The target was an IMP2-like protein from the parasitic roundworm Strongyloides stercoralis, possibly a single domain of it. Its site consisted mostly of loops, with a few strand and helix residues, and the binder was a 118-residue nanobody. All structures and outcomes here were computed, with a model's score for the interface standing in for a binding experiment.

Target sequence: MTVSAFTNHIGEIIVCNGDSMEPTISSGDIVLGERLTIKFGKLKINDIVALISPNDSNTLLCKRITHKEFEKVENYSLFYKTILPKGFIFVQGDNRQQSSDSRHFGPVPEGLVEVKLTFRIWPLDKIGWLSNC

Starting nanobody: QVQLVESGGGLVQAGGSLRLSCVVSGSVSNINSMGWYRQAPGKQRELVAAIYKGGKTAYVDSVKGRFTISKDNAKKTVYLQMNSLKPEDTADYFCNLNADYPGLLDVWGQGTQVTVSS

Numbering runs sequentially along each chain and follows no antibody scheme. In the starting model, the nanobody's CDR1 met the target's His104 and Phe105, CDR2 lay against Pro54, Asn55 and Pro107 to Pro109, and CDR3 reached Asn75, Tyr76, Arg103 and His104. The framework covered target residues including Thr82, Ile83, Pro85 and Phe88. Each candidate carried substitutions in the nanobody and was compared with the reference, the best design up to that point.

Y52Q+Y59Q+L104V was far inferior to the starting design by the score. In CDR2, Tyr52 had rested against the target's Pro54, Val108 and Pro109 and hydrogen-bonded to the Pro107 backbone. Tyr59 had only grazed the target's Phe88, while Leu104 in CDR3 had contacted its Tyr76, Arg103 and His104. The candidate could not be placed reliably. Losing an aromatic ring beside two prolines was a plausible cause, though the three changes were inseparable.

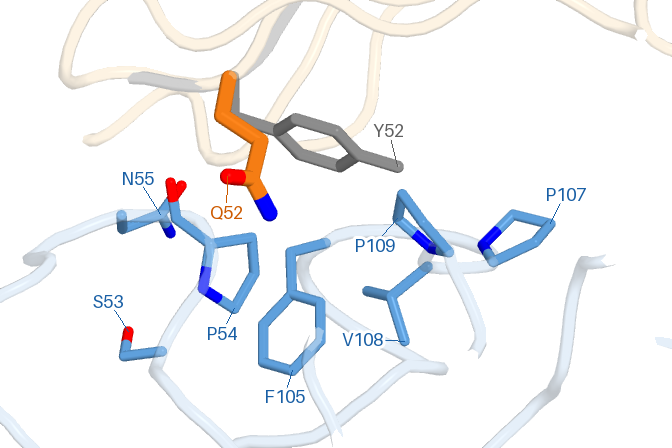
Y52Q, overlaid on the earlier pose near Pro54, Pro107, Val108 and Pro109, with the old side chain gray, the new one orange and target residues blue. Dashes in these pictures mark polar contacts in a single prediction; the text goes by what most predictions agree on, which may be fewer bonds.

G54K+Y59W+L104V also came out far behind in the prediction, with no dependable binding mode. Gly54 in CDR2 had merely brushed the target's Asn55, but lysine may have crowded the loop or restricted its backbone. The bulkier Trp59 and the shorter Val104 were suspects too.

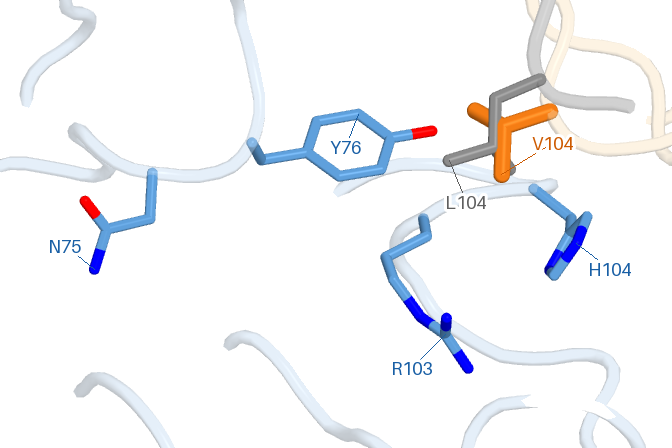
L104V beside the target's Tyr76, Arg103 and His104.

Y52R alone proved far inferior by the score. The model could no longer position the nanobody with confidence, and here one substitution was responsible. A flexible, charged arginine probably made a poor replacement for a flat ring on the target's nonpolar proline and valine patch.

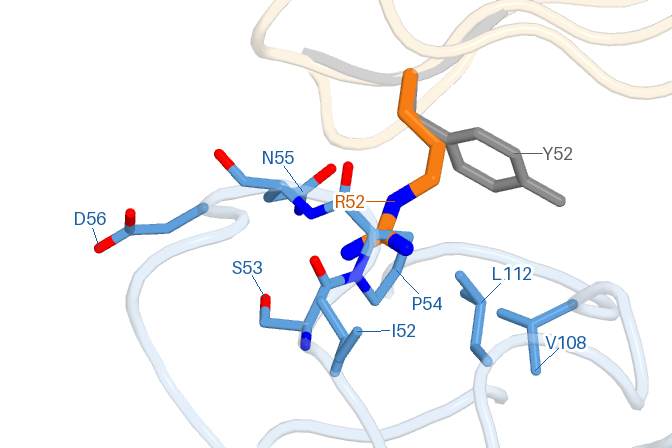
Y52R, overlaid on the earlier pose near the target's Pro54, Asn55 and Val108.

Y52F+D100Q+G103R fell far behind in the prediction and left the complex uncertain. Phenylalanine kept the ring but lacked the hydroxyl for a hydrogen bond to the target's Pro107 backbone. That bond may have mattered, although the CDR3 changes could also have been responsible, despite Asp100 and Gly103 having only skimmed the target's His104.

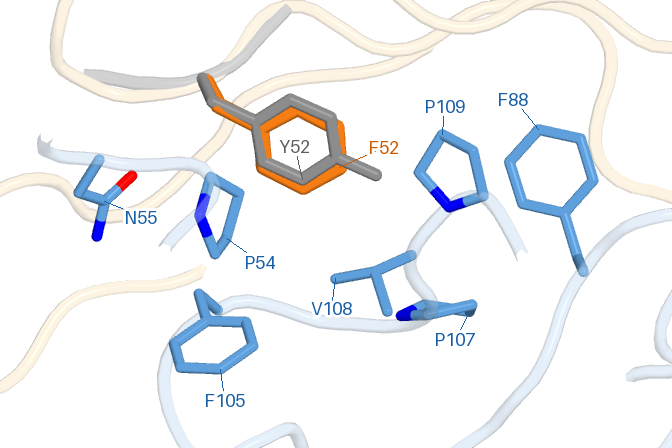
Y52F, overlaid on the earlier pose near the target's Pro54, Pro107 and Pro109.

With N96R, the design was far inferior by the score. Asn96, at the base of CDR3, had made no consistent target contact, and the candidate gave no trustworthy pose, so contacts offered no explanation. Perhaps the large cation disturbed the loop or found no room at the interface.

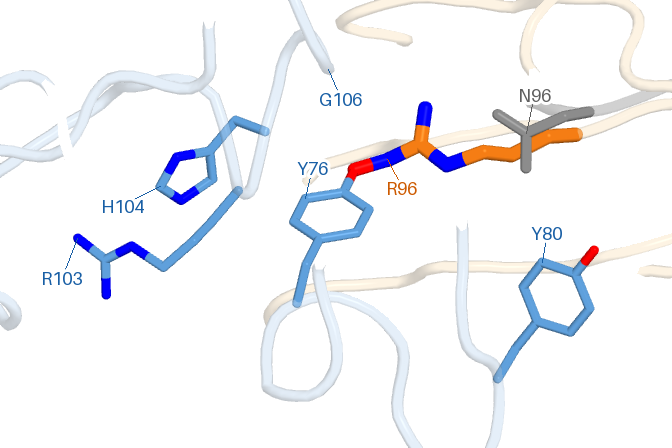
N96R with the target's Tyr80, Arg103 and His104.

Y59S finished about level with the reference. Serine, like tyrosine, only grazed the target's Phe88, suggesting that this ring contributed little. The starting design remained the reference.

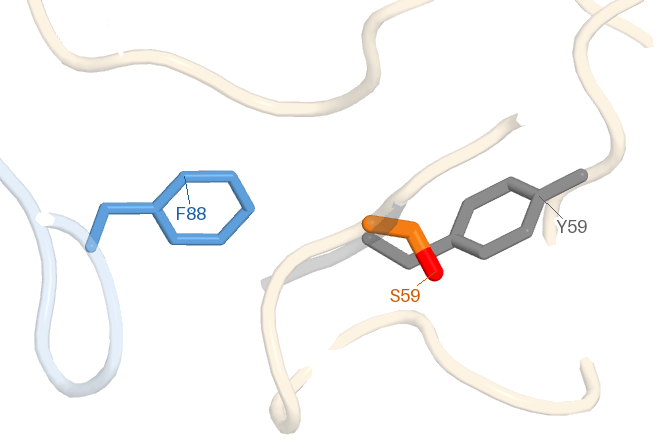
Y59S next to the target's Phe88.

L104A+L105R+D106E came out ahead in the prediction and became the reference. Within CDR3, Ala104 kept the contact with the target's Arg103 but gave up Tyr76 and His104. Arg105 lightly touched the target's Ser77 and Arg103, where leucine had made no steady contact. Glu106 traded aspartate's hydrogen bond to the target's Asn75 for glancing contacts with Asn75, Ser77 and Leu78. These contacts did not account for the gain, and no substitution could be credited alone.

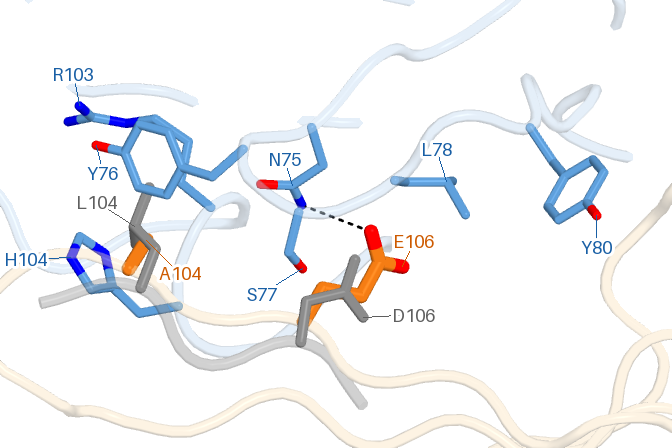
D106E and L104A near the target's Asn75, Ser77, Leu78 and Arg103.

A99N+A104I+R105N roughly tied by the score and was not carried forward. Asn99 skimmed the target's His104 as alanine had, Ile104 lost the contact with its Arg103, and Asn105 just brushed that arginine. These CDR3 positions appeared fairly tolerant.

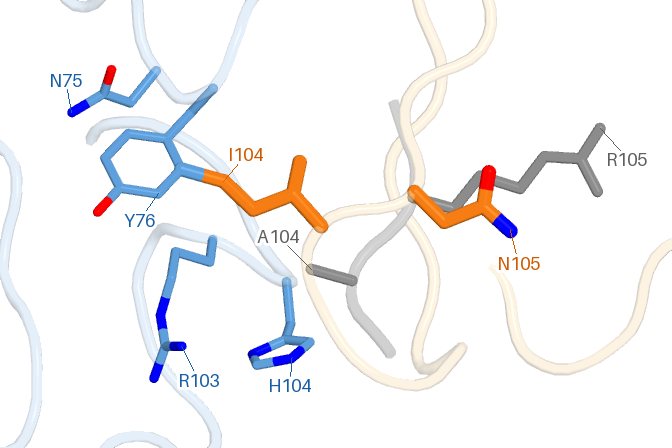
R105N and A104I near the target's Arg103 and His104.

K53P+G54Q+A58F landed far behind in the prediction, without a credible pose. In CDR2, Lys53 had leaned on the target's Asn55 and hydrogen-bonded to it through its own backbone, while Ala58 had fitted against the target's Phe88 and Pro109. Proline has no backbone NH, glutamine removed glycine's flexibility, and phenylalanine needed much more room than alanine. Any of these could have disrupted the fit.

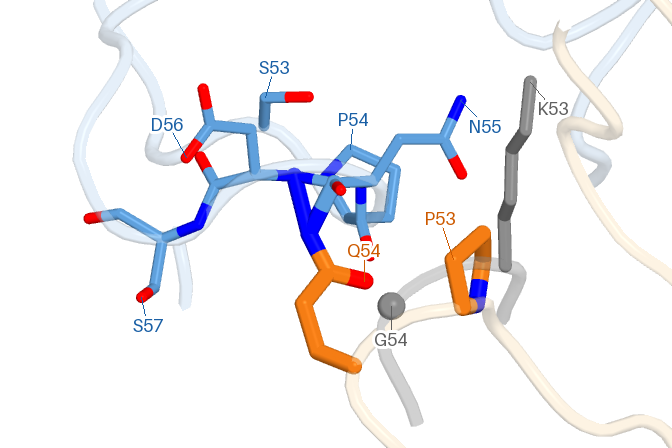
G54Q and K53P beside the target's Pro54, Asn55 and Asp56.

K56L was superior by the score and took over as the reference. This CDR2 position contacted the target's Pro54 and Leu112 both before and after. Since those partners were nonpolar, leucine probably supplied a better greasy surface without bringing a charge alongside them.

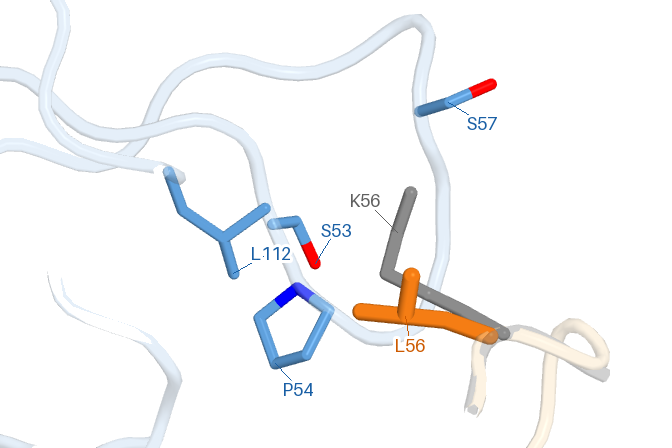
K56L with the target's Pro54 and Leu112.

The prediction put Y52D+N98E+D100N far behind, and its binding mode was unresolved. Asp52 replaced the ring on the target's nonpolar patch with a short, charged group. In CDR3, Glu98 added another charge where asparagine had met the target's Phe105, while Asn100 altered a marginal contact with His104. Either new carboxylate could have been costly to bury.

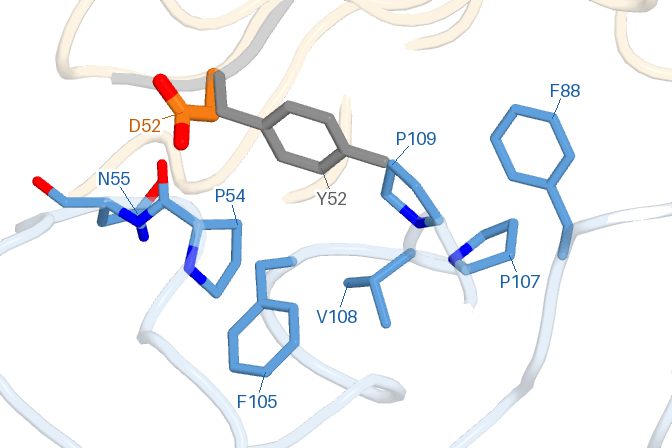
Y52D, overlaid on the earlier pose near the target's Pro54, Val108 and Pro109.

N98Y+A99S+G103D came out ahead in the prediction and was adopted as the reference. Where Asn98 had contacted only the target's Phe105, tyrosine spread along the whole stretch from Arg103 to Pro107. Ser99 still only grazed the target's His104, and position 103 remained without a steady partner. Elsewhere, the nanobody's Asn32 gained contact with Asn55, its Asp100 hydrogen-bonded to Ser100, and its Tyr101 settled against His104. The broad ring of Tyr98 was the likeliest contributor, though it was not tested alone.

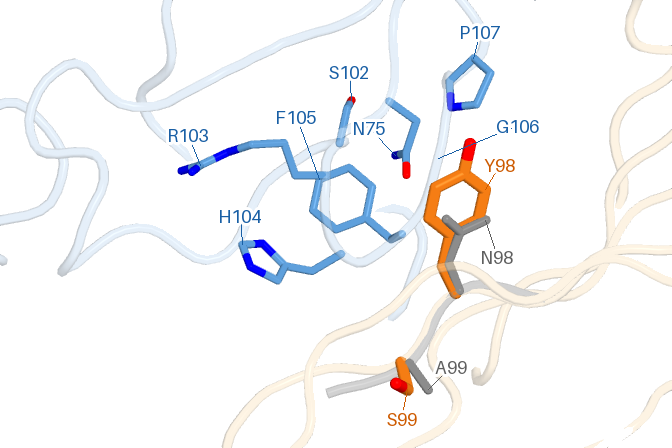
N98Y and A99S along the target's Arg103 to Pro107.

N32I+G54H+Y98K was far inferior by the score, and the model found no convincing placement. Asn32 in CDR1 had hydrogen-bonded to the target's Asn55 and His104 backbone, which an isoleucine side chain could not do. Lys98 removed the ring lying along the target's loop, and His54 added bulk near its Pro54 and Asn55. Their separate effects were unknown.

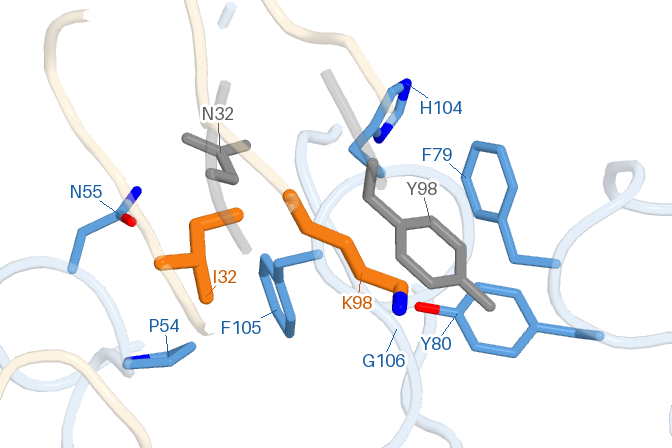
Y98K and N32I near the target's Asn55, His104 and Phe105.

Y59V+D100V+E106S trailed the reference in the prediction. Val59 kept the faint contact with the target's Phe88, but Val100 lost the hydrogen bond to its Ser100. In the current reference, Glu106 hydrogen-bonded to the target's Asn75 and lay against Leu78, whereas serine made only a bond from its backbone to Ser77. The nanobody's Asn32 also let go of Asn55. The lost polar contacts offered a reasonable explanation.

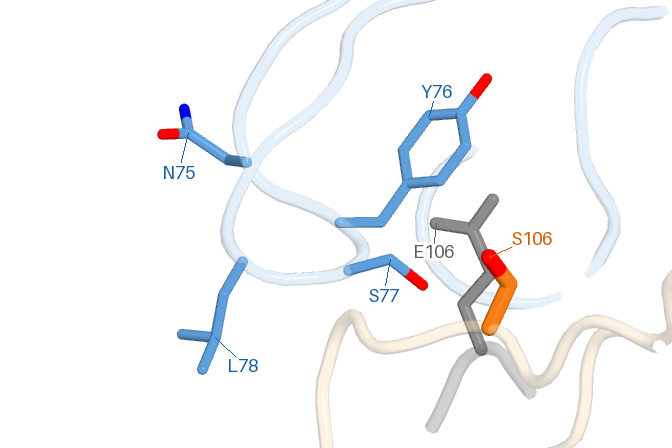
E106S beside the target's Asn75, Ser77 and Leu78.

By the score, S33R+Y98I+Y101F was inferior. In CDR1, Arg33 rested on the target's Phe105 without serine's hydrogen bond to that backbone. Ile98 reached only the target's His104, and Phe101 made no lasting contact. The nanobody's Gly54 and Ala104 gained contacts with Pro54 and His104, respectively, but its Asn32 lost Asn55 and its Arg45 lost Thr82. The gains apparently did not offset the losses.

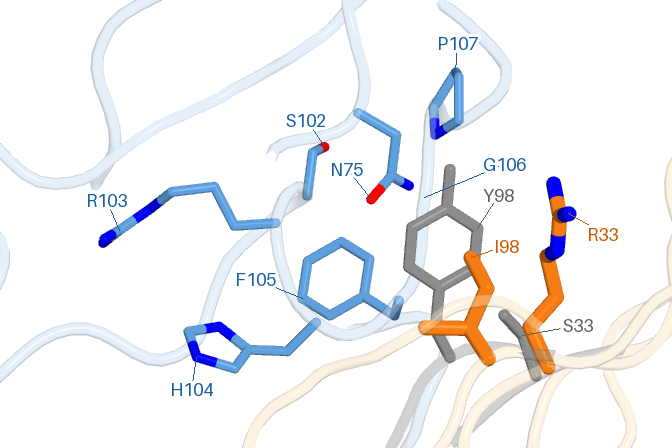
Y98I and S33R near the target's His104, Phe105 and Pro107.

D100Y came out behind in the prediction. The new ring lay against the target's His104, but the hydrogen bond to its Ser100 disappeared. The nanobody's Tyr101 also lost His104, and its Asn32 lost Asn55. This single substitution suggested that aspartate helped hold neighboring contacts in place.

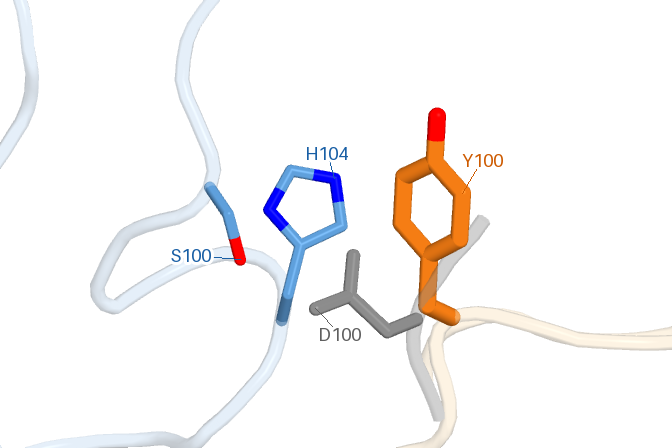
D100Y with the target's Ser100 and His104.

S33T+D100I+Y101W was inferior by the score. Thr33 preserved the hydrogen bond to the target's Phe105 backbone and added contact with that residue, but neither Ile100 nor Trp101 engaged the target steadily. The nanobody's Asn32 also lost its packing against Asn55. The CDR3 changes therefore seemed the likelier cause.

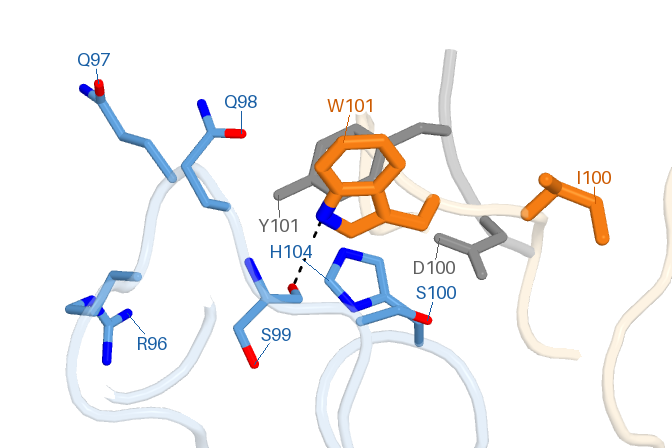
Y101W and D100I near the target's Ser100 and His104.

The best design overall carried K56L+N98Y+A99S+G103D+L104A+L105R+D106E. It was far superior to the start by the score, and its interface was predicted with confidence.

Final nanobody: QVQLVESGGGLVQAGGSLRLSCVVSGSVSNINSMGWYRQAPGKQRELVAAIYKGGLTAYVDSVKGRFTISKDNAKKTVYLQMNSLKPEDTADYFCNLYSDYPDAREVWGQGTQVTVSS

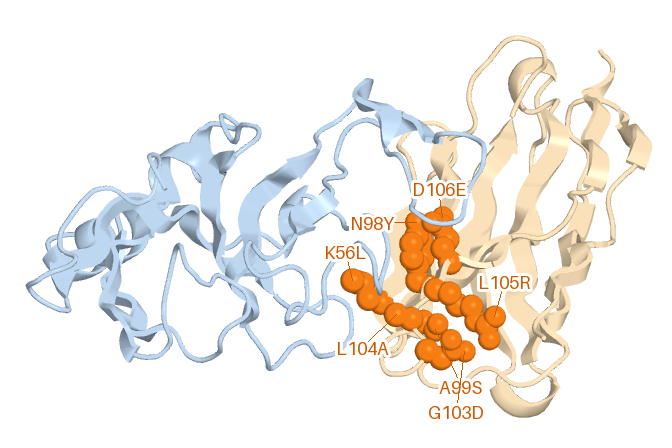
The final complex, with the target pale blue, the nanobody pale orange and side chains that differ from the start as orange spheres.

The predictions favored a nanobody with Tyr52 on the target's Pro54, Val108 and Pro109 patch, nonpolar Leu56 against its Pro54 and Leu112, and broad, aromatic Tyr98 along its Arg103 to Pro107. Around these, they favored polar side chains in the binder: Asn32 for Asn55 and the His104 backbone, a small hydroxyl group at 33 for the Phe105 backbone, Asp100 for Ser100, and Glu106 for Asn75. The binder's Tyr101 added contact with His104, and its framework, never varied, covered the target's Tyr80, Thr82, Ile83, Pro85 and Phe88. Binder positions 59, 99 and 105 appeared to allow some latitude.

The clearest things to avoid, by the predictions, were arginine at binder positions 52 or 96 and tyrosine at 100. Every candidate that replaced Tyr52, Gly54 or Tyr98, or put a hydrophobic residue at 100, also came out behind, although most of that evidence came from combined substitutions.